Side-chain swaps in a minibinder against a Chloroflexota HAD family hydrolase

A histidine between two lysines marks one side of the binding site on this HAD family hydrolase from Chloroflexota. Nearby lie aspartate-rich loops and a short helix bearing a methionine and a tyrosine.

Target sequence: MPHLISFDIDGTLVTGNGPGPITLDMVRRALEHGHIIGSCSDRPVQDQKNMWAAAGIEVSFTVLKHKLDDVKVRFTECEVYYHIGDTDMDKHYAQLSGFEFVQVQIMEPHPWMFDEDNEVKWGPQGRGMPNQQPTRPAATPHATIEAAVPQPDAWG

Starting 90-residue binder: QKERERFRELAREMKELIKKMKYAKDIEEAFMFYRKFIRVFEEAEKLPPEEAEIFENYYWYFHQVFRAVYYRAQRGRGSSRRKREGEKAQ

A model of the two together, with the target as the first chain:
Amino acid sequence: MPHLISFDIDGTLVTGNGPGPITLDMVRRALEHGHIIGSCSDRPVQDQKNMWAAAGIEVSFTVLKHKLDDVKVRFTECEVYYHIGDTDMDKHYAQLSGFEFVQVQIMEPHPWMFDEDNEVKWGPQGRGMPNQQPTRPAATPHATIEAAVPQPDAWG
Amino acid sequence: QKERERFRELAREMKELIKKMKYAKDIEEAFMFYRKFIRVFEEAEKLPPEEAEIFENYYWYFHQVFRAVYYRAQRGRGSSRRKREGEKAQ
């Protein structure tokens, strides 16, 4: 079964304003791995579509950030649902929608981020980020058990 | 004509929330304005699609303002907790 990967744009993808560490080549490889890919962003939906079109990448969804739940309603047969983003608002909507939040600034590389030379080539904003296979790969969503933090005041 | 007045009312409310967010005093106030903005935006989504799309530019701008406040508060929060004790020693 495929994974579904929702990307924030600003602060997450190299095409964002500000740019983030995830390159378009990484996204293309996620598609090659058979994953369902799209964006969940504070950018207007047409701006998101235009960015993907300019990149020559066909994605399955483009939604505003508060509409992440609509993605899960539409794509019900994925093994894991990731939202990759850079702020507590990305985390908030991921948690409300049953997505696993991945904080882009500190993420471990996923298999689709490795190139043909088995290297992770982060964008410029990813200097110093992990570039090797994690010692405990997240094969299932229960990786959130170790990352389960109390929610003291994540959302007011 | 009612739709035009509704459009203008929603635009005014979003502009006011953008201004309030610019001057949010802390992260809790920023989250309060964020929640209010989303509620107003959800009302705008009920308009015909061509009108609702116009408000997505306000949405994007509001989020840019929020991101600036958010990152400023994150630096200040960490600094205040650790450096508050050190600065009083000065």

All structures and binding outcomes here were predicted by computer, and none was measured. The binder met the target through its second helix (contacts from positions 31 to 45) and its third (56 to 71). A script made each variant from the best design so far, which I call the parent. Swaps always refer to the binder.

The first variant combined E56R and N57I. Binder Glu56 had rested on target Pro44 and Leu64 and hydrogen-bonded to the Val45 backbone, while Asn57 only grazed Pro44. The change seemed to hurt predicted binding badly. No reliable pose emerged, possibly because arginine cannot accept a backbone hydrogen bond as glutamate can.

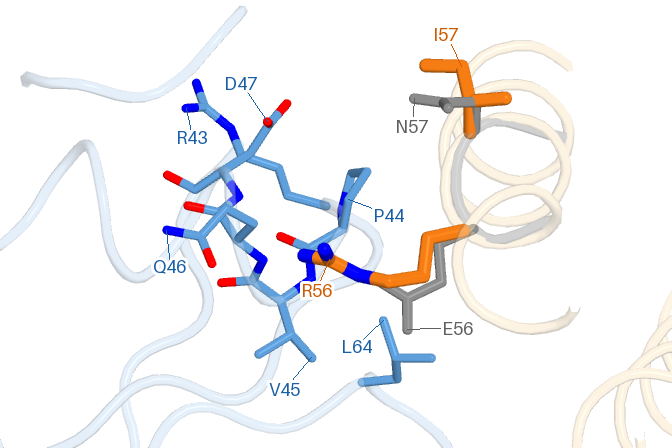
E56R and N57I overlaid on the parent's pose near target Pro44, Val45 and Leu64, with old side chains gray, new ones orange and target residues blue. Here and below, any dashes link polar atoms that lie close in one sampled model; only those that persist from model to model count as bonds in the text.

Next came Y34W and R67H. Binder Tyr34 had lain against target Met89 and Tyr93, and Arg67 had touched target Asp10 and formed a salt bridge with Asp86. The pair reduced predicted binding. The binder shifted, its tryptophan settled on target Tyr93 and Leu96, and its new histidine found no lasting partner. A shorter, mostly neutral side chain probably serves this acidic patch poorly.

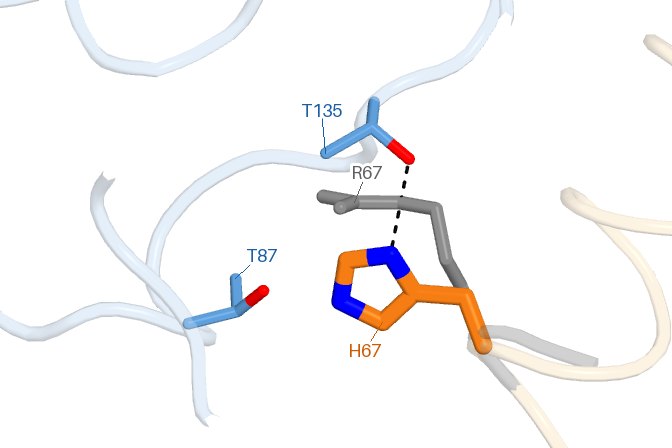
R67H near target Thr87 and Thr135, with the parent overlaid on the new pose.

F31H and F41S replaced phenylalanines that had contacted target Met89 and the target's Leu64/His66 patch, respectively. These substitutions lowered predicted affinity. In a shifted pose, the histidine kept Met89 and hydrogen-bonded to target Asp88, but the serine lost contact, plausibly being too small to cover its patch.

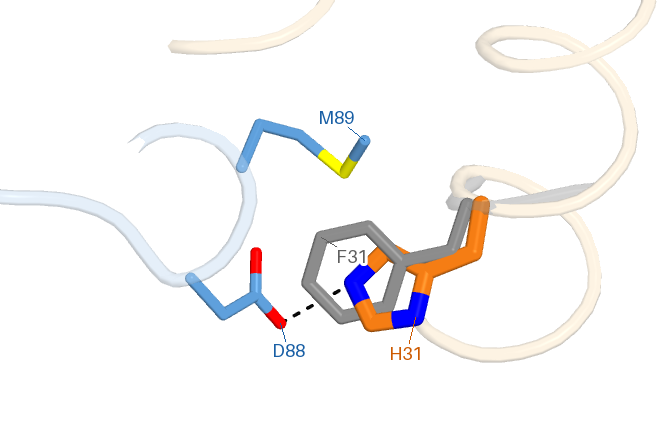
F31H beside target Asp88 and Met89, with the parent overlaid on the new pose.

W60Y came with G78A, both in the third helix. Binder Trp60 had hydrogen-bonded to target Asp10 and leaned on Asp42, Arg43 and Pro44, while Gly78 had no regular contact. The predicted consequence was a gain, and this became the parent. The pose moved, but tyrosine kept the same partners and alanine added none, so contacts do not explain it. Tyrosine may fit better, or alanine may steady the helix.

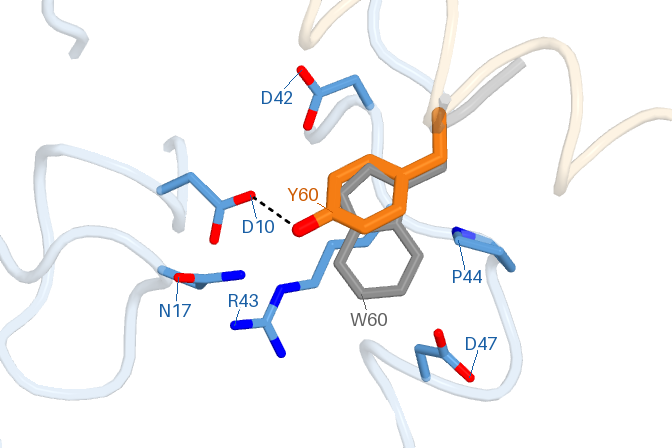
W60Y among target Asp10, Asp42, Arg43 and Pro44.

I38A and Y71F trimmed binder Ile38, which sat on target His66, and Tyr71, which hydrogen-bonded to target Asp86. This variant behaved as a severely compromised binder in the model. Alanine only brushed target Tyr93, phenylalanine lay on target Thr87 with no hydroxyl to offer, and binder Tyr59 lost its bonds to the target backbone at Lys65 and His66. Lost bulk and lost hydrogen bonds could both have contributed.

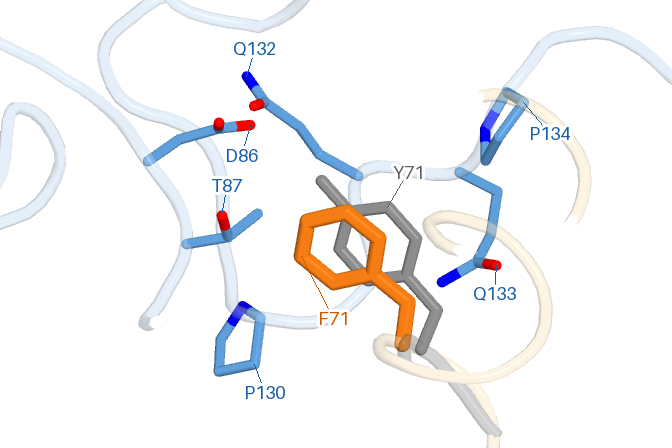
Y71F near target Asp86 and Thr87, with the parent overlaid on the new pose.

H63R and F66M altered binder residues touching target Asp42 and Met89, respectively. Against the parent, the computed outcome was strongly negative. Arginine formed a salt bridge with Asp42 but approached the like-charged target Lys65, and methionine scarcely reached Met89. The binder moved and its Tyr59 lost the backbone bonds, so any benefit from the bridge was apparently outweighed.

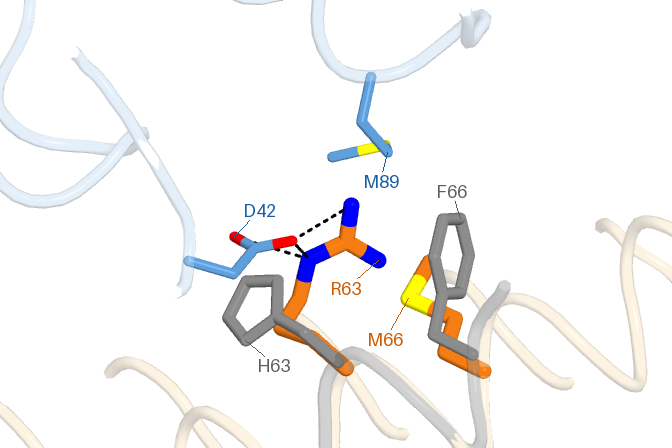
H63R and F66M by target Asp42 and Met89, with the parent overlaid on the new pose.

I38V, N57K and Y70V were tried together. Binder Ile38 had touched target His66, Asn57 had skimmed target Pro44, and Tyr70 had covered target Thr87 and Asp88, hydrogen-bonding to the latter. The changes seemed to hurt in the prediction. Positions 38 and 57 kept their contacts, but binder Val70 fell short of the target, making the missing ring the likeliest cause.

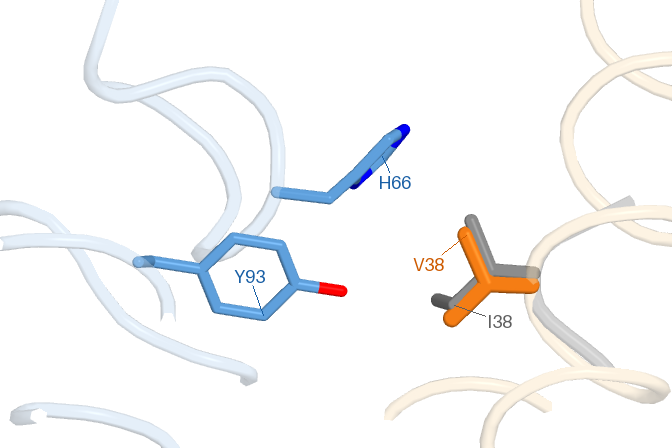
I38V near target His66 and Tyr93.

N57L was paired with F66M, replacing the binder's light touch on target Pro44 and its ring against target Met89. Modelled binding dropped. In a shifted pose, leucine reached target Ile145 and methionine still met Met89. No lost contact clearly explains this, though a flexible chain may cover Met89 less well than a ring.

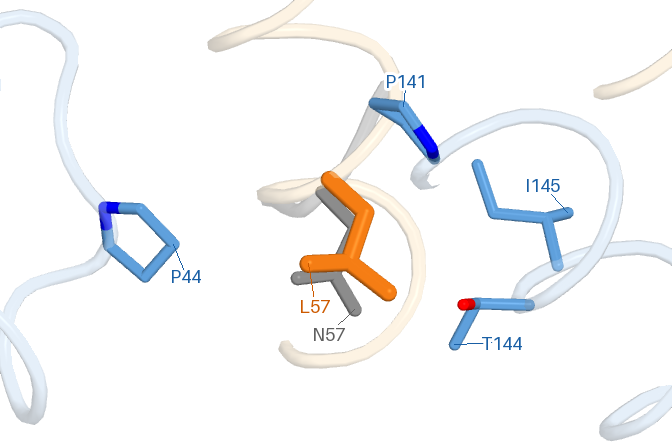
N57L near target Pro44 and Ile145, with the parent overlaid on the new pose.

E56Y and Y59S changed two well-connected binder residues. Glu56 had held target Pro44, Val45 and Leu64. Tyr59 had lain across target Asp42, Leu64 and His66, bonding to the Lys65 and His66 backbone and the His66 side chain. The substitutions sharply reduced predicted affinity. The model could not place the binder with confidence, perhaps because neighboring anchors went at once.

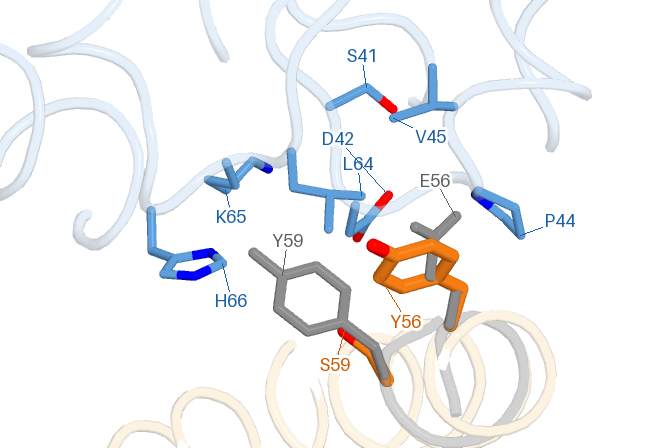
E56Y and Y59S overlaid on the parent's pose near target Pro44, Leu64, Lys65 and His66.

F41Q and H63K replaced the binder's ring on target Leu64 and His66 and its histidine on target Asp42. The predicted consequence was a large loss. With no trustworthy pose, I can only suggest that glutamine was too polar for its patch or that lysine was repelled by target Lys65.

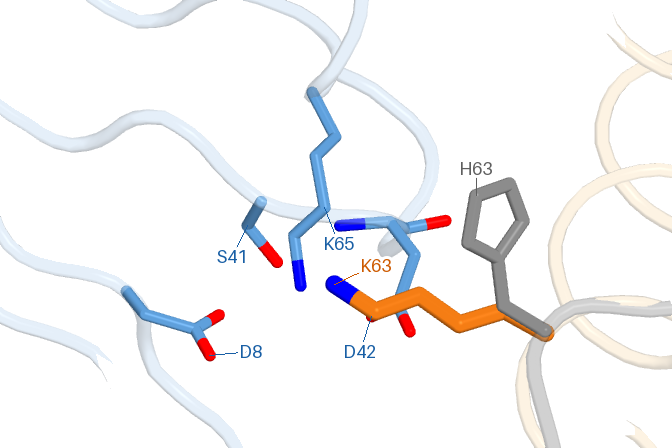
H63K overlaid on the parent's pose near target Asp42 and Lys65.

Another variant carried R4E, Q64R and F66Y. Binder Arg4 had no lasting target contact, Gln64 just reached target Asn17, and Phe66 sat on target Met89. It behaved as an improved binder in the model and became the parent. As the pose adjusted, arginine formed a salt bridge with target Asp10 and a hydrogen bond to the Asn17 backbone. Tyrosine kept Met89 and bonded to target Asp88, while binder Glu4 stayed unengaged. Both interface swaps suit these acidic loops, but neither was tested alone.

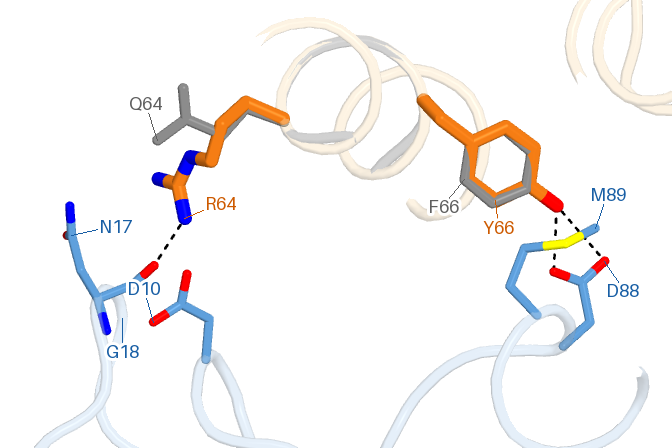
Q64R and F66Y near target Asp10, Asn17, Asp88 and Met89, with the earlier binder overlaid on the new pose.

K19R and H63E changed a first-helix lysine without steady target contact and the binder histidine on target Asp42. The computed outcome was strongly negative. Binder Arg19 remained unengaged, while glutamate paired with target Lys65 but sat close to Asp42, and binder Tyr59 again lost its backbone bonds. With opposite target charges so near each other, either charge at position 63 probably meets some repulsion.

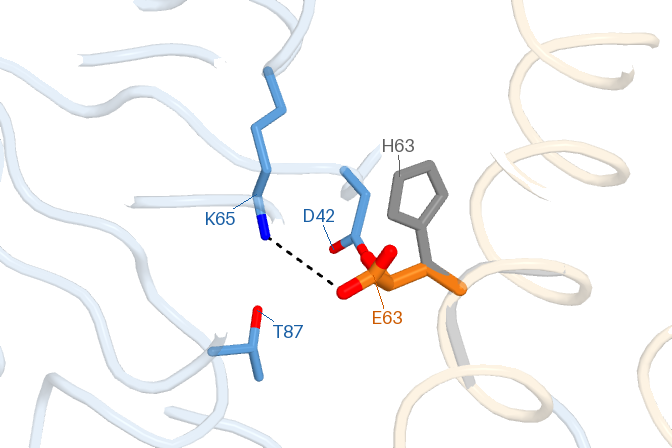
H63E near target Asp42 and Lys65, with the parent overlaid on the new pose.

I18R altered a first-helix residue with no regular target contact. The change seemed to help predicted binding and was carried forward. Arginine made no steady contact either, although binder Phe31 gained one with target His92. The effect was presumably indirect, and its mechanism is unclear.

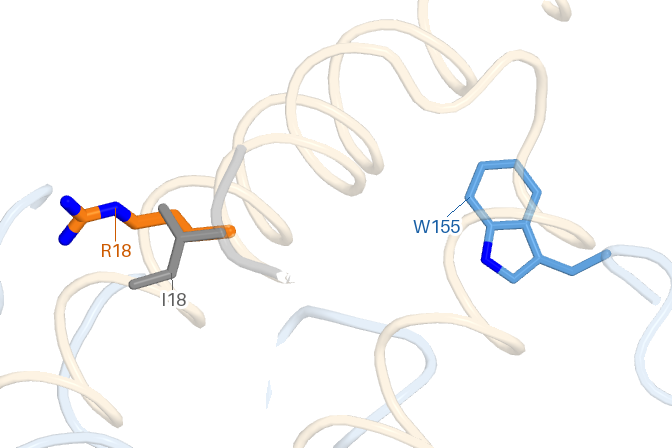
I18R with target Trp155.

I38T and E42M changed binder Ile38, which rested on target His66, and Glu42, which barely reached it. The pair greatly reduced predicted binding. Both new residues touched His66, and threonine bonded to target Tyr93, but the binder shifted and its Tyr59 lost its hydrogen bonds to target Lys65 and His66. The new contacts may have favored a poorer docking position.

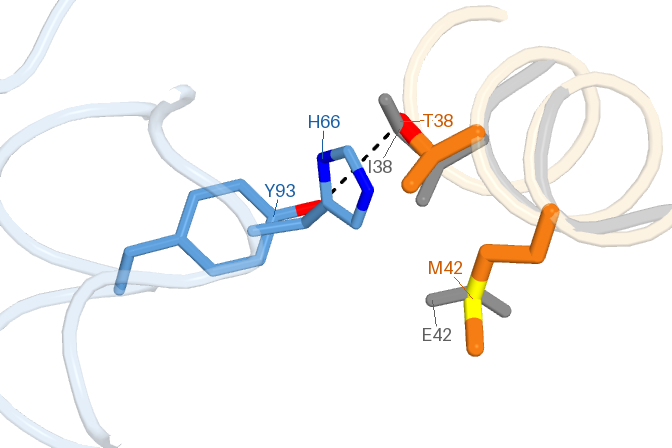
I38T and E42M near target His66 and Tyr93, with the parent overlaid on the new pose.

Y59N, Y70W and E85Q replaced the binder tyrosine bonded to target Lys65 and His66, the tyrosine on target Thr87 and Asp88, and a glutamate without steady contact. The substitutions were roughly neutral for predicted affinity, and the parent stayed. Asparagine only grazed target Asp42, while tryptophan kept both partners. In the shifted pose, binder Tyr34 and His63 gained hydrogen bonds to target Tyr93 and Asp42, respectively. These may have compensated, so binder Tyr59 was not indispensable.

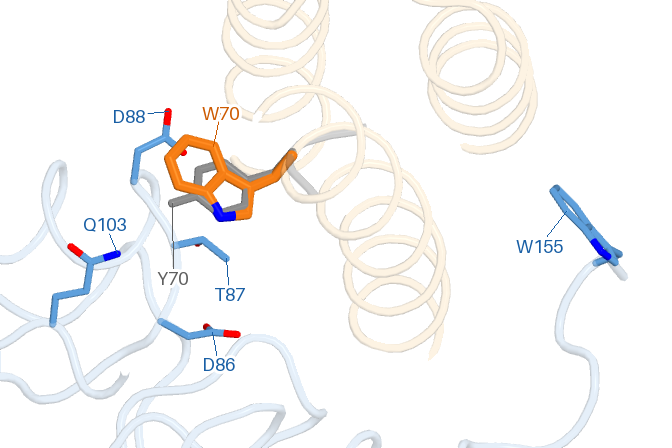
Y70W beside target Thr87 and Asp88.

Y34K and R35L replaced the binder ring on target Met89 and Tyr93 and its unengaged neighbor. The predicted consequence was a loss. Both new residues touched Met89, and lysine formed a salt bridge with target Asp42. However, binder Glu56 lost target Val45 and Leu64, suggesting that the new pose cost more than it gained.

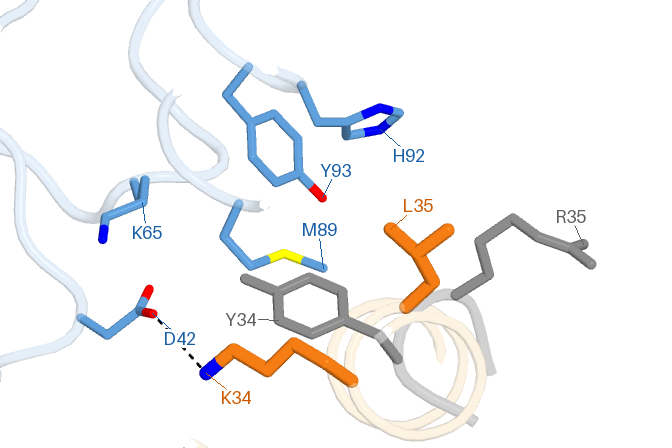
Y34K and R35L near target Asp42, Met89 and Tyr93.

The best design overall was the I18R variant, which also carried R4E, W60Y, Q64R, F66Y and G78A. It was predicted to bind far better than the start, with a confidently modelled interface.

Final sequence: QKEEERFRELAREMKELRKKMKYAKDIEEAFMFYRKFIRVFEEAEKLPPEEAEIFENYYYYFHRVYRAVYYRAQRGRASSRRKREGEKAQ

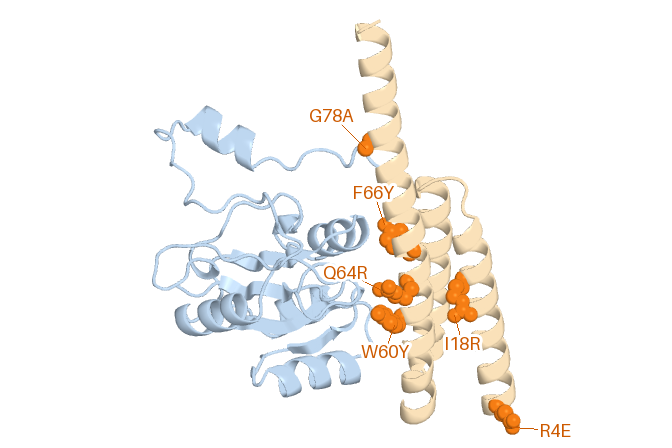
The final complex, with the target pale blue, the binder pale orange and side chains changed from the start as orange spheres.

For this target, the predictions favor rings over the nonpolar patches: binder Phe31, Tyr34 and Tyr66 around target Met89, and Phe41, helped by Ile38, at target Leu64 and His66. Position 70 appears to want tyrosine or tryptophan over target Thr87 and Asp88. Toward the acidic loops, they favor donors and positive charge, with binder Tyr60 and Arg64 at target Asp10, and Arg67 and Tyr71 at target Asp86. Binder Glu45 pairs with target Lys67, Glu56 holds the target's Val45 backbone, and Tyr59 bonds to the target's Lys65/His66 backbone, though one variant managed without it.

They disfavor a charged residue in place of binder His63, smaller or polar residues at 38 and 41, methionine at 66, and replacing Glu56 or Tyr34. Those swaps all came with others, so individual blame is uncertain. A new salt bridge or hydrogen bond was often not enough when the modelled binder gave up existing contacts as it formed.